Client: The target is the ACB domain of human Golgi resident protein GCP60: LEELYGLALRFFKEKDGKAFHPTYEEKLKLVALHKQVLMGPYNPDTCPEVGFFDVLGNDRRREWAALGNMSKEDAMVEFVKLLNRCCHLFST

The starting minibinder is: SEKEEEELFNFLMKKALKYFPNYVREYKEDFMPPGEKELSEEKYEYLIRSFAEESIHSLAKRFGEKALNYEDDFLAMLKEWVANQ

Consultant: All structures and binding changes here are computed predictions, not measurements.

Client: With binder replacements Ala16 to Leu, Ser55 to Ile and Arg62 to Phe, would it hold on more firmly?

Consultant: No, far less firmly, the prediction says. Originally, Ala16 and Ser55 graze target Val55, and Arg62 hydrogen-bonds to target Phe52's backbone. The new design cannot be placed reliably, so the cause is unclear. The starting sequence remains the template, the best design so far, on which each new one is built.

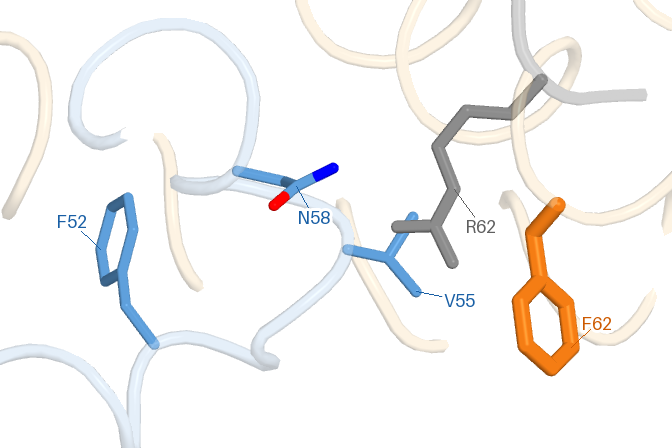
Arg62 to Phe near target Phe52, Val55 and Asn58, with the old side chain gray, the new orange and target residues blue. Only one of the repeated predictions is pictured each time, with dashes for its possible hydrogen bonds; the text goes by what most predictions agree on, which may be fewer bonds.

Client: Would Ser50 to Glu with Glu54 to Trp disrupt binding?

Consultant: Yes, predicted binding drops. Trp54 keeps Glu54's packing but loses its salt bridges to target Lys27 and Arg60. Glu50 pairs with that lysine, yet sits near the target's negative Asp16. Poorer charge matching may be responsible.

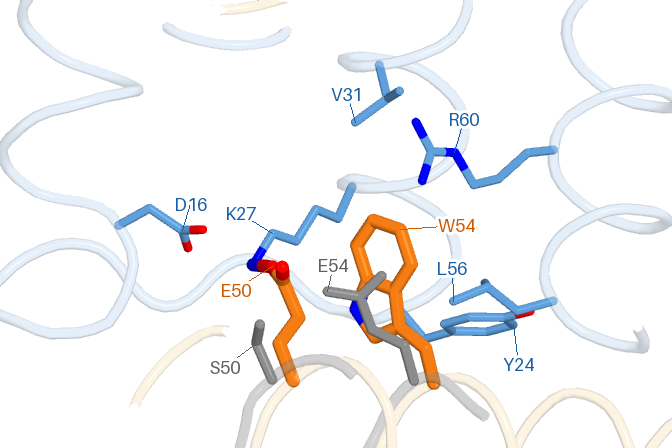
Glu54 to Trp and Ser50 to Glu by target Asp16, Lys27 and Arg60.

Client: How does Asp30 to Tyr with Glu54 to Val stack up against the template?

Consultant: Far behind in the prediction, with no trustworthy bound structure. Both acids form salt bridges in the template, Asp30 with target Lys35, and neutral side chains cannot reproduce those.

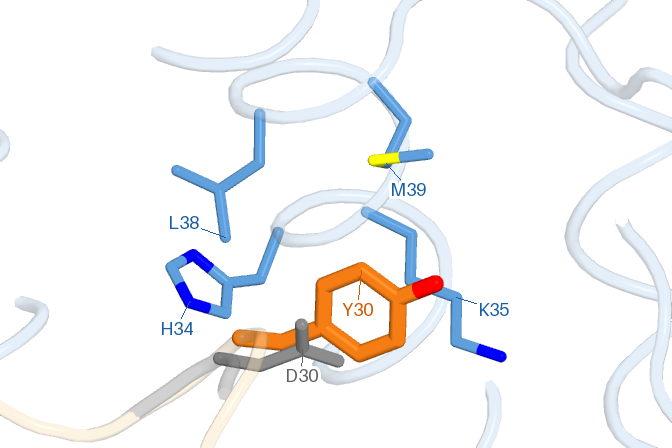
Asp30 to Tyr by target His34, Lys35 and Leu38.

Client: Can I order His57 to Ile with Ser58 to Phe without losing binding?

Consultant: No, expect a steep drop. His57 rests against target Tyr24, while Ser58 hydrogen-bonds to target Tyr24 and Asp59. Phenylalanine may be too bulky there, though the new placement is uncertain.

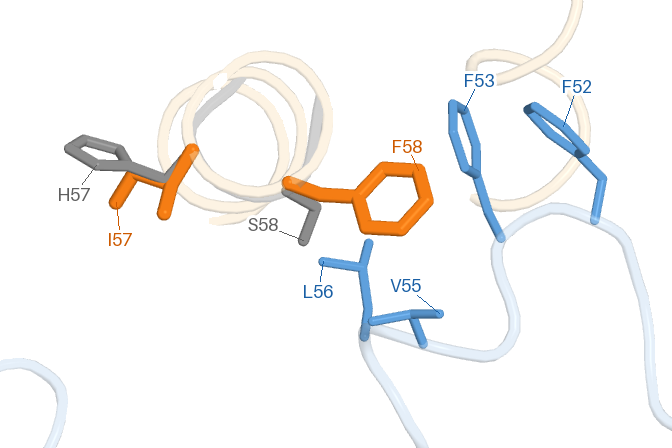
Ser58 to Phe and His57 to Ile, with the old binder overlaid on the new pose, by target Phe52, Phe53 and Val55.

Client: Suppose Glu42 to Trp, Lys61 to His and Arg62 to Ile go in. What happens?

Consultant: Binding is predicted to weaken. Trp42 lies against target Asp16 through Lys18, His61 trades a salt bridge with target Glu25 for a hydrogen bond to target Asp59, and Ile62 meets target Leu56. The binder shifts, and its Phe11, Leu12 and Lys15 leave target Phe53, perhaps outweighing those gains.

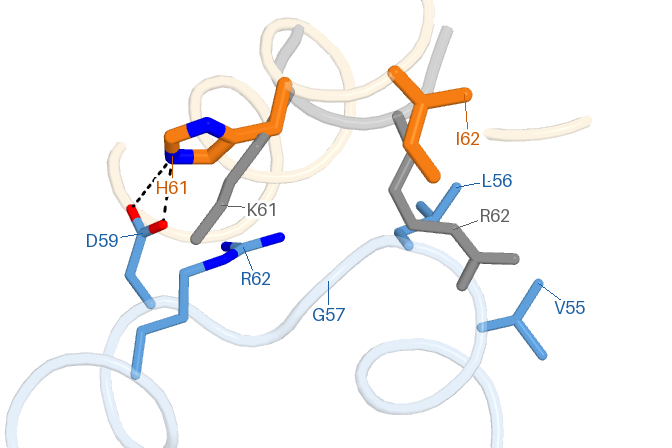
Lys61 to His and Arg62 to Ile, with the old binder overlaid on the new pose, by target Leu56 and Asp59.

Client: Would Lys43 to Ile with Arg62 to Ile give a firmer hold?

Consultant: No, a much weaker predicted hold, without a dependable pose. The original side chains hydrogen-bond to the target backbone at Lys13 and Phe52, which isoleucine's hydrocarbon cannot do.

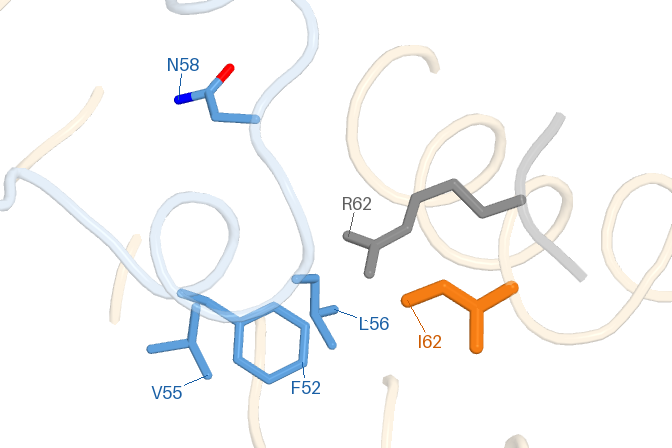
Arg62 to Ile by target Phe52, Val55 and Leu56.

Client: Would Tyr19 to Ala with Phe31 to Asn disrupt binding?

Consultant: No, predicted binding improves greatly, and this becomes the template. Ala19 keeps contact with target Asp54 but not Gly57. Phe31 touches target Leu9, Phe12, Lys13 and His34, whereas Asn31 reaches only the lysine. Binder Ser58 gains a hydrogen bond to target Val55's backbone, but the contacts, mostly lost, do not explain the improvement.

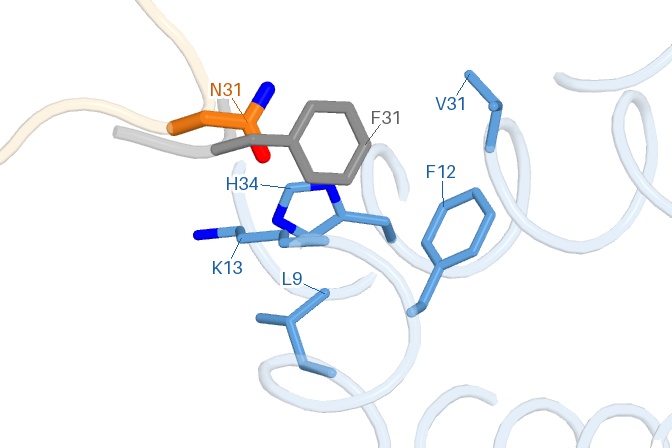
Phe31 to Asn by target Leu9, Phe12, Lys13 and His34.

Client: How does a design with Asp30 to Glu, Asn31 to Phe and Ser58 to Ala compare?

Consultant: Its computed binding falls far behind. Glu30 keeps the salt bridge and Phe31 regains its packing, but Ala58 loses hydrogen bonds to target Val55 and Asp59. Binder Lys43 and Tyr46 also lose hydrogen bonds. No single replacement can be blamed.

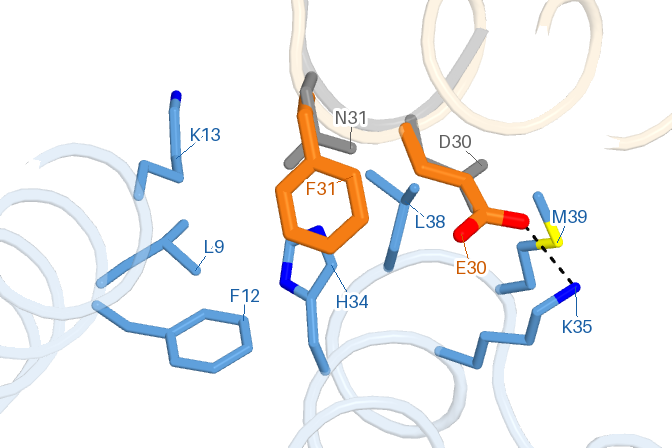
Asp30 to Glu and Asn31 to Phe by target Phe12, His34 and Lys35.

Client: Can I safely order Ala16 to Gln, Ala19 to Tyr and Glu65 to Lys?

Consultant: Yes, predicted binding improves slightly, and all three join the template. Where alanine only brushes the surface, Gln16 hydrogen-bonds to target Asp54 and the Val55 backbone. Tyr19 extends its packing from target Asp54 to Gly51 and Phe53, so both may help grip that loop. Position 65 makes no lasting contact either way.

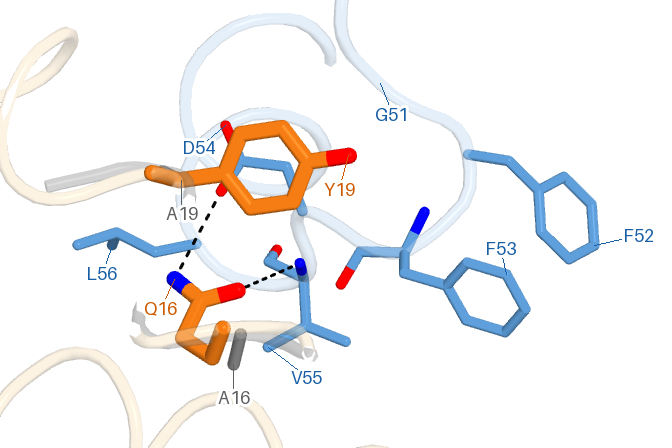
Ala19 to Tyr and Ala16 to Gln by target Gly51, Phe53, Asp54 and Val55.

Client: Suppose we introduce Asn31 to Phe, His57 to Glu and Ser58 to Ala?

Consultant: Modelled binding improves slightly, making this the template. Phe31 recovers its largely hydrophobic contacts, Glu57 still rests on target Tyr24, and Ala58 keeps serine's packing without its hydrogen bonds. Binder Lys61 gains a salt bridge to target Asp59. Phe31 and Ala58 also appear in the losing Glu30 design, so context seems to matter.

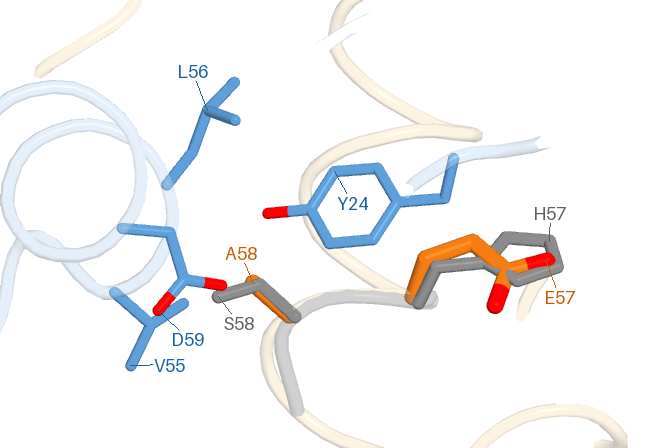
Ser58 to Ala and His57 to Glu by target Tyr24, Val55 and Asp59.

Client: Would Gln16 to Arg with Phe31 to His hold more firmly?

Consultant: No, far less firmly, as modelled. Arg16 exchanges glutamine's hydrogen bonds for a salt bridge to target Asp54, and His31 loses target Leu9 and Phe12. Binder Phe11 and Lys15 also leave target Phe53, suggesting a disturbed grip on the loop.

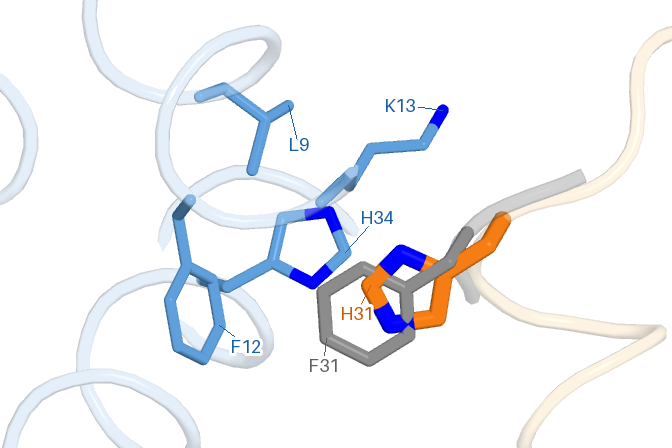
Phe31 to His by target Leu9, Phe12, Lys13 and His34.

Client: Would Tyr19 to His, Asp30 to Phe and Arg62 to Trp disrupt binding?

Consultant: Yes, severely, by prediction. His19 no longer reaches target Gly51 or Phe53. Phe30 and Trp62 add packing but give up salt bridges to target Lys35 and Asp59 respectively. The extra bulk apparently fails to compensate.

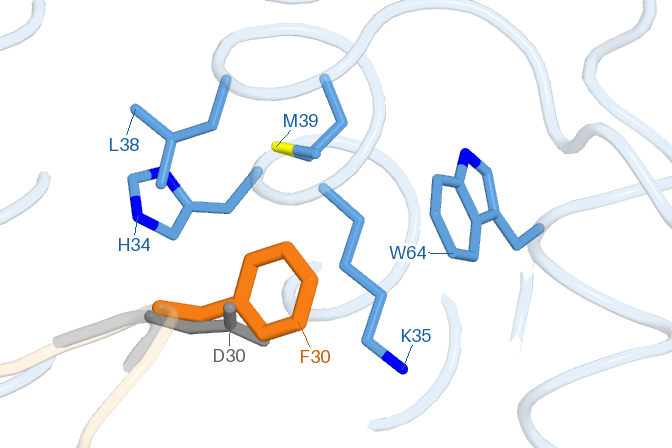
Asp30 to Phe by target Lys35, Leu38 and Met39.

Client: Where does Tyr23 to Gln with Lys61 to Tyr stand against the template?

Consultant: Far behind in predicted binding. Gln23 hydrogen-bonds to target Arg60 but loses the ring's packing there and on target Leu56. Tyr61 hydrogen-bonds to target Glu25, whereas lysine forms salt bridges with both it and target Asp59. Either trade could be costly.

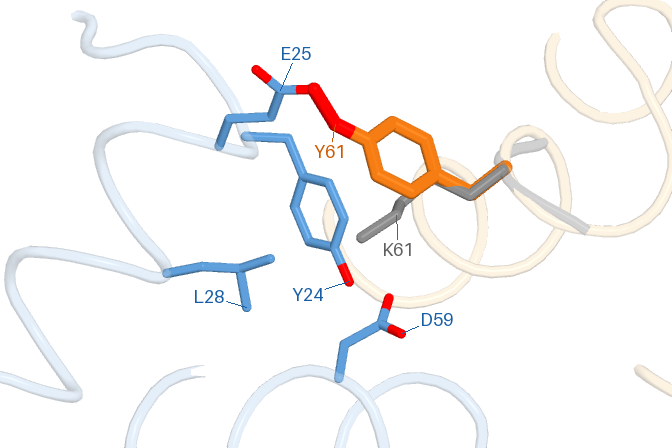
Lys61 to Tyr by target Tyr24, Glu25 and Asp59.

Client: Can I order Tyr19 to Ile, Lys28 to Glu and Asp30 to Asn without worry?

Consultant: No, binding is expected to drop. Ile19 loses target Gly51 and Phe53, Asn30 loses target Lys35, and position 28 has no stable contact before or after. Binder Gln16's hydrogen bonds also vanish, again hinting at a looser hold on the loop.

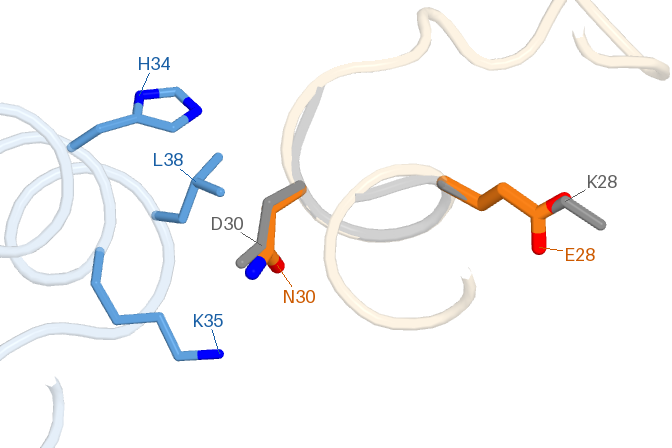
Asp30 to Asn and Lys28 to Glu, with target His34, Lys35 and Leu38.

Client: What would happen with Tyr23 to Asp and Arg62 to Met?

Consultant: Predicted binding weakens sharply. Asp23 swaps aromatic packing for a salt bridge to target Arg60. Met62 still touches target Val55, but loses the hydrogen bond to its backbone and the salt bridge to target Asp59. The new charge pair seems insufficient.

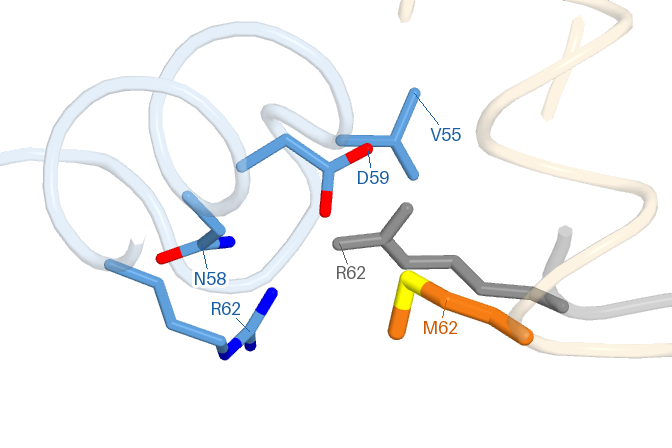
Arg62 to Met by target Val55, Asn58 and Asp59.

Client: With Gln16 to Lys and Phe31 to Tyr, would the hold be firmer?

Consultant: No, the computed hold is weaker. Tyr31 preserves phenylalanine's contacts, while Lys16 touches target Val55 without glutamine's hydrogen bonds. That points toward position 16, although the added hydroxyl could also cost something.

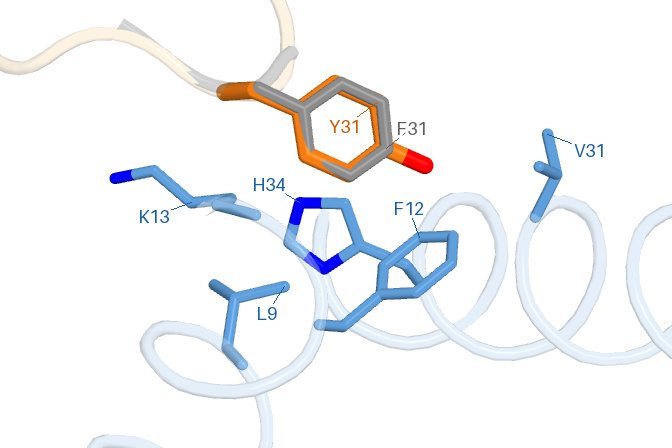
Phe31 to Tyr by target Leu9, Phe12 and His34.

Client: Would Asp30 to Leu with Phe63 to Tyr disrupt binding?

Consultant: No, predicted binding looks undisturbed, and the template stays. Leu30 lies against target His34 and Lys35, losing aspartate's salt bridge, but binder Glu26 now pairs with that lysine, possibly compensating. Neither residue at 63 steadily touches the target.

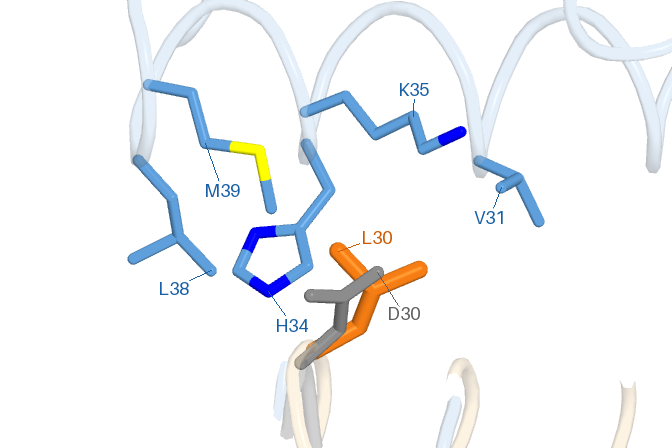
Asp30 to Leu by target His34, Lys35 and Leu38.

Client: Which design is best overall?

Consultant: The one carrying Ala16 to Gln, His57 to Glu, Ser58 to Ala and Glu65 to Lys, predicted to bind far better than the start: SEKEEEELFNFLMKKQLKYFPNYVREYKEDFMPPGEKELSEEKYEYLIRSFAEESIEALAKRFGKKALNYEDDFLAMLKEWVANQ

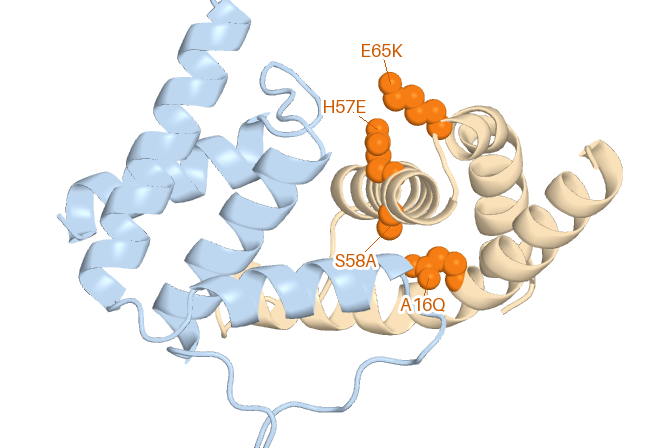
The final complex, with the target pale blue, the binder pale orange and side chains differing from the start as orange spheres.

Client: What does this target want from a binder?

Consultant: Replacements come in groups, so individual roles are inferred. On the binder's first helix, the predictions favor Phe11, Lys15 and Tyr19 covering target Phe53, a neutral hydrogen-bonding Gln16, and aromatic Tyr23 against target Leu56 and Arg60. Phe31 suits the patch at target Leu9 and Phe12, though Ala19 with Asn31 also fares well.

On the second helix, they favor matched charges: Glu54 facing target Lys27 and Arg60, Lys61 facing target Glu25 and Asp59, and binder Arg62 sharing that aspartate. A small residue at 58 fits beside target Tyr24 and Val55.

They disfavor designs that remove the charge at 54, 61 or 62, make 16 positive, drop the ring at 23 or put a bulky ring at 58. At 30, aspartate is the safer choice, with leucine apparently tolerated.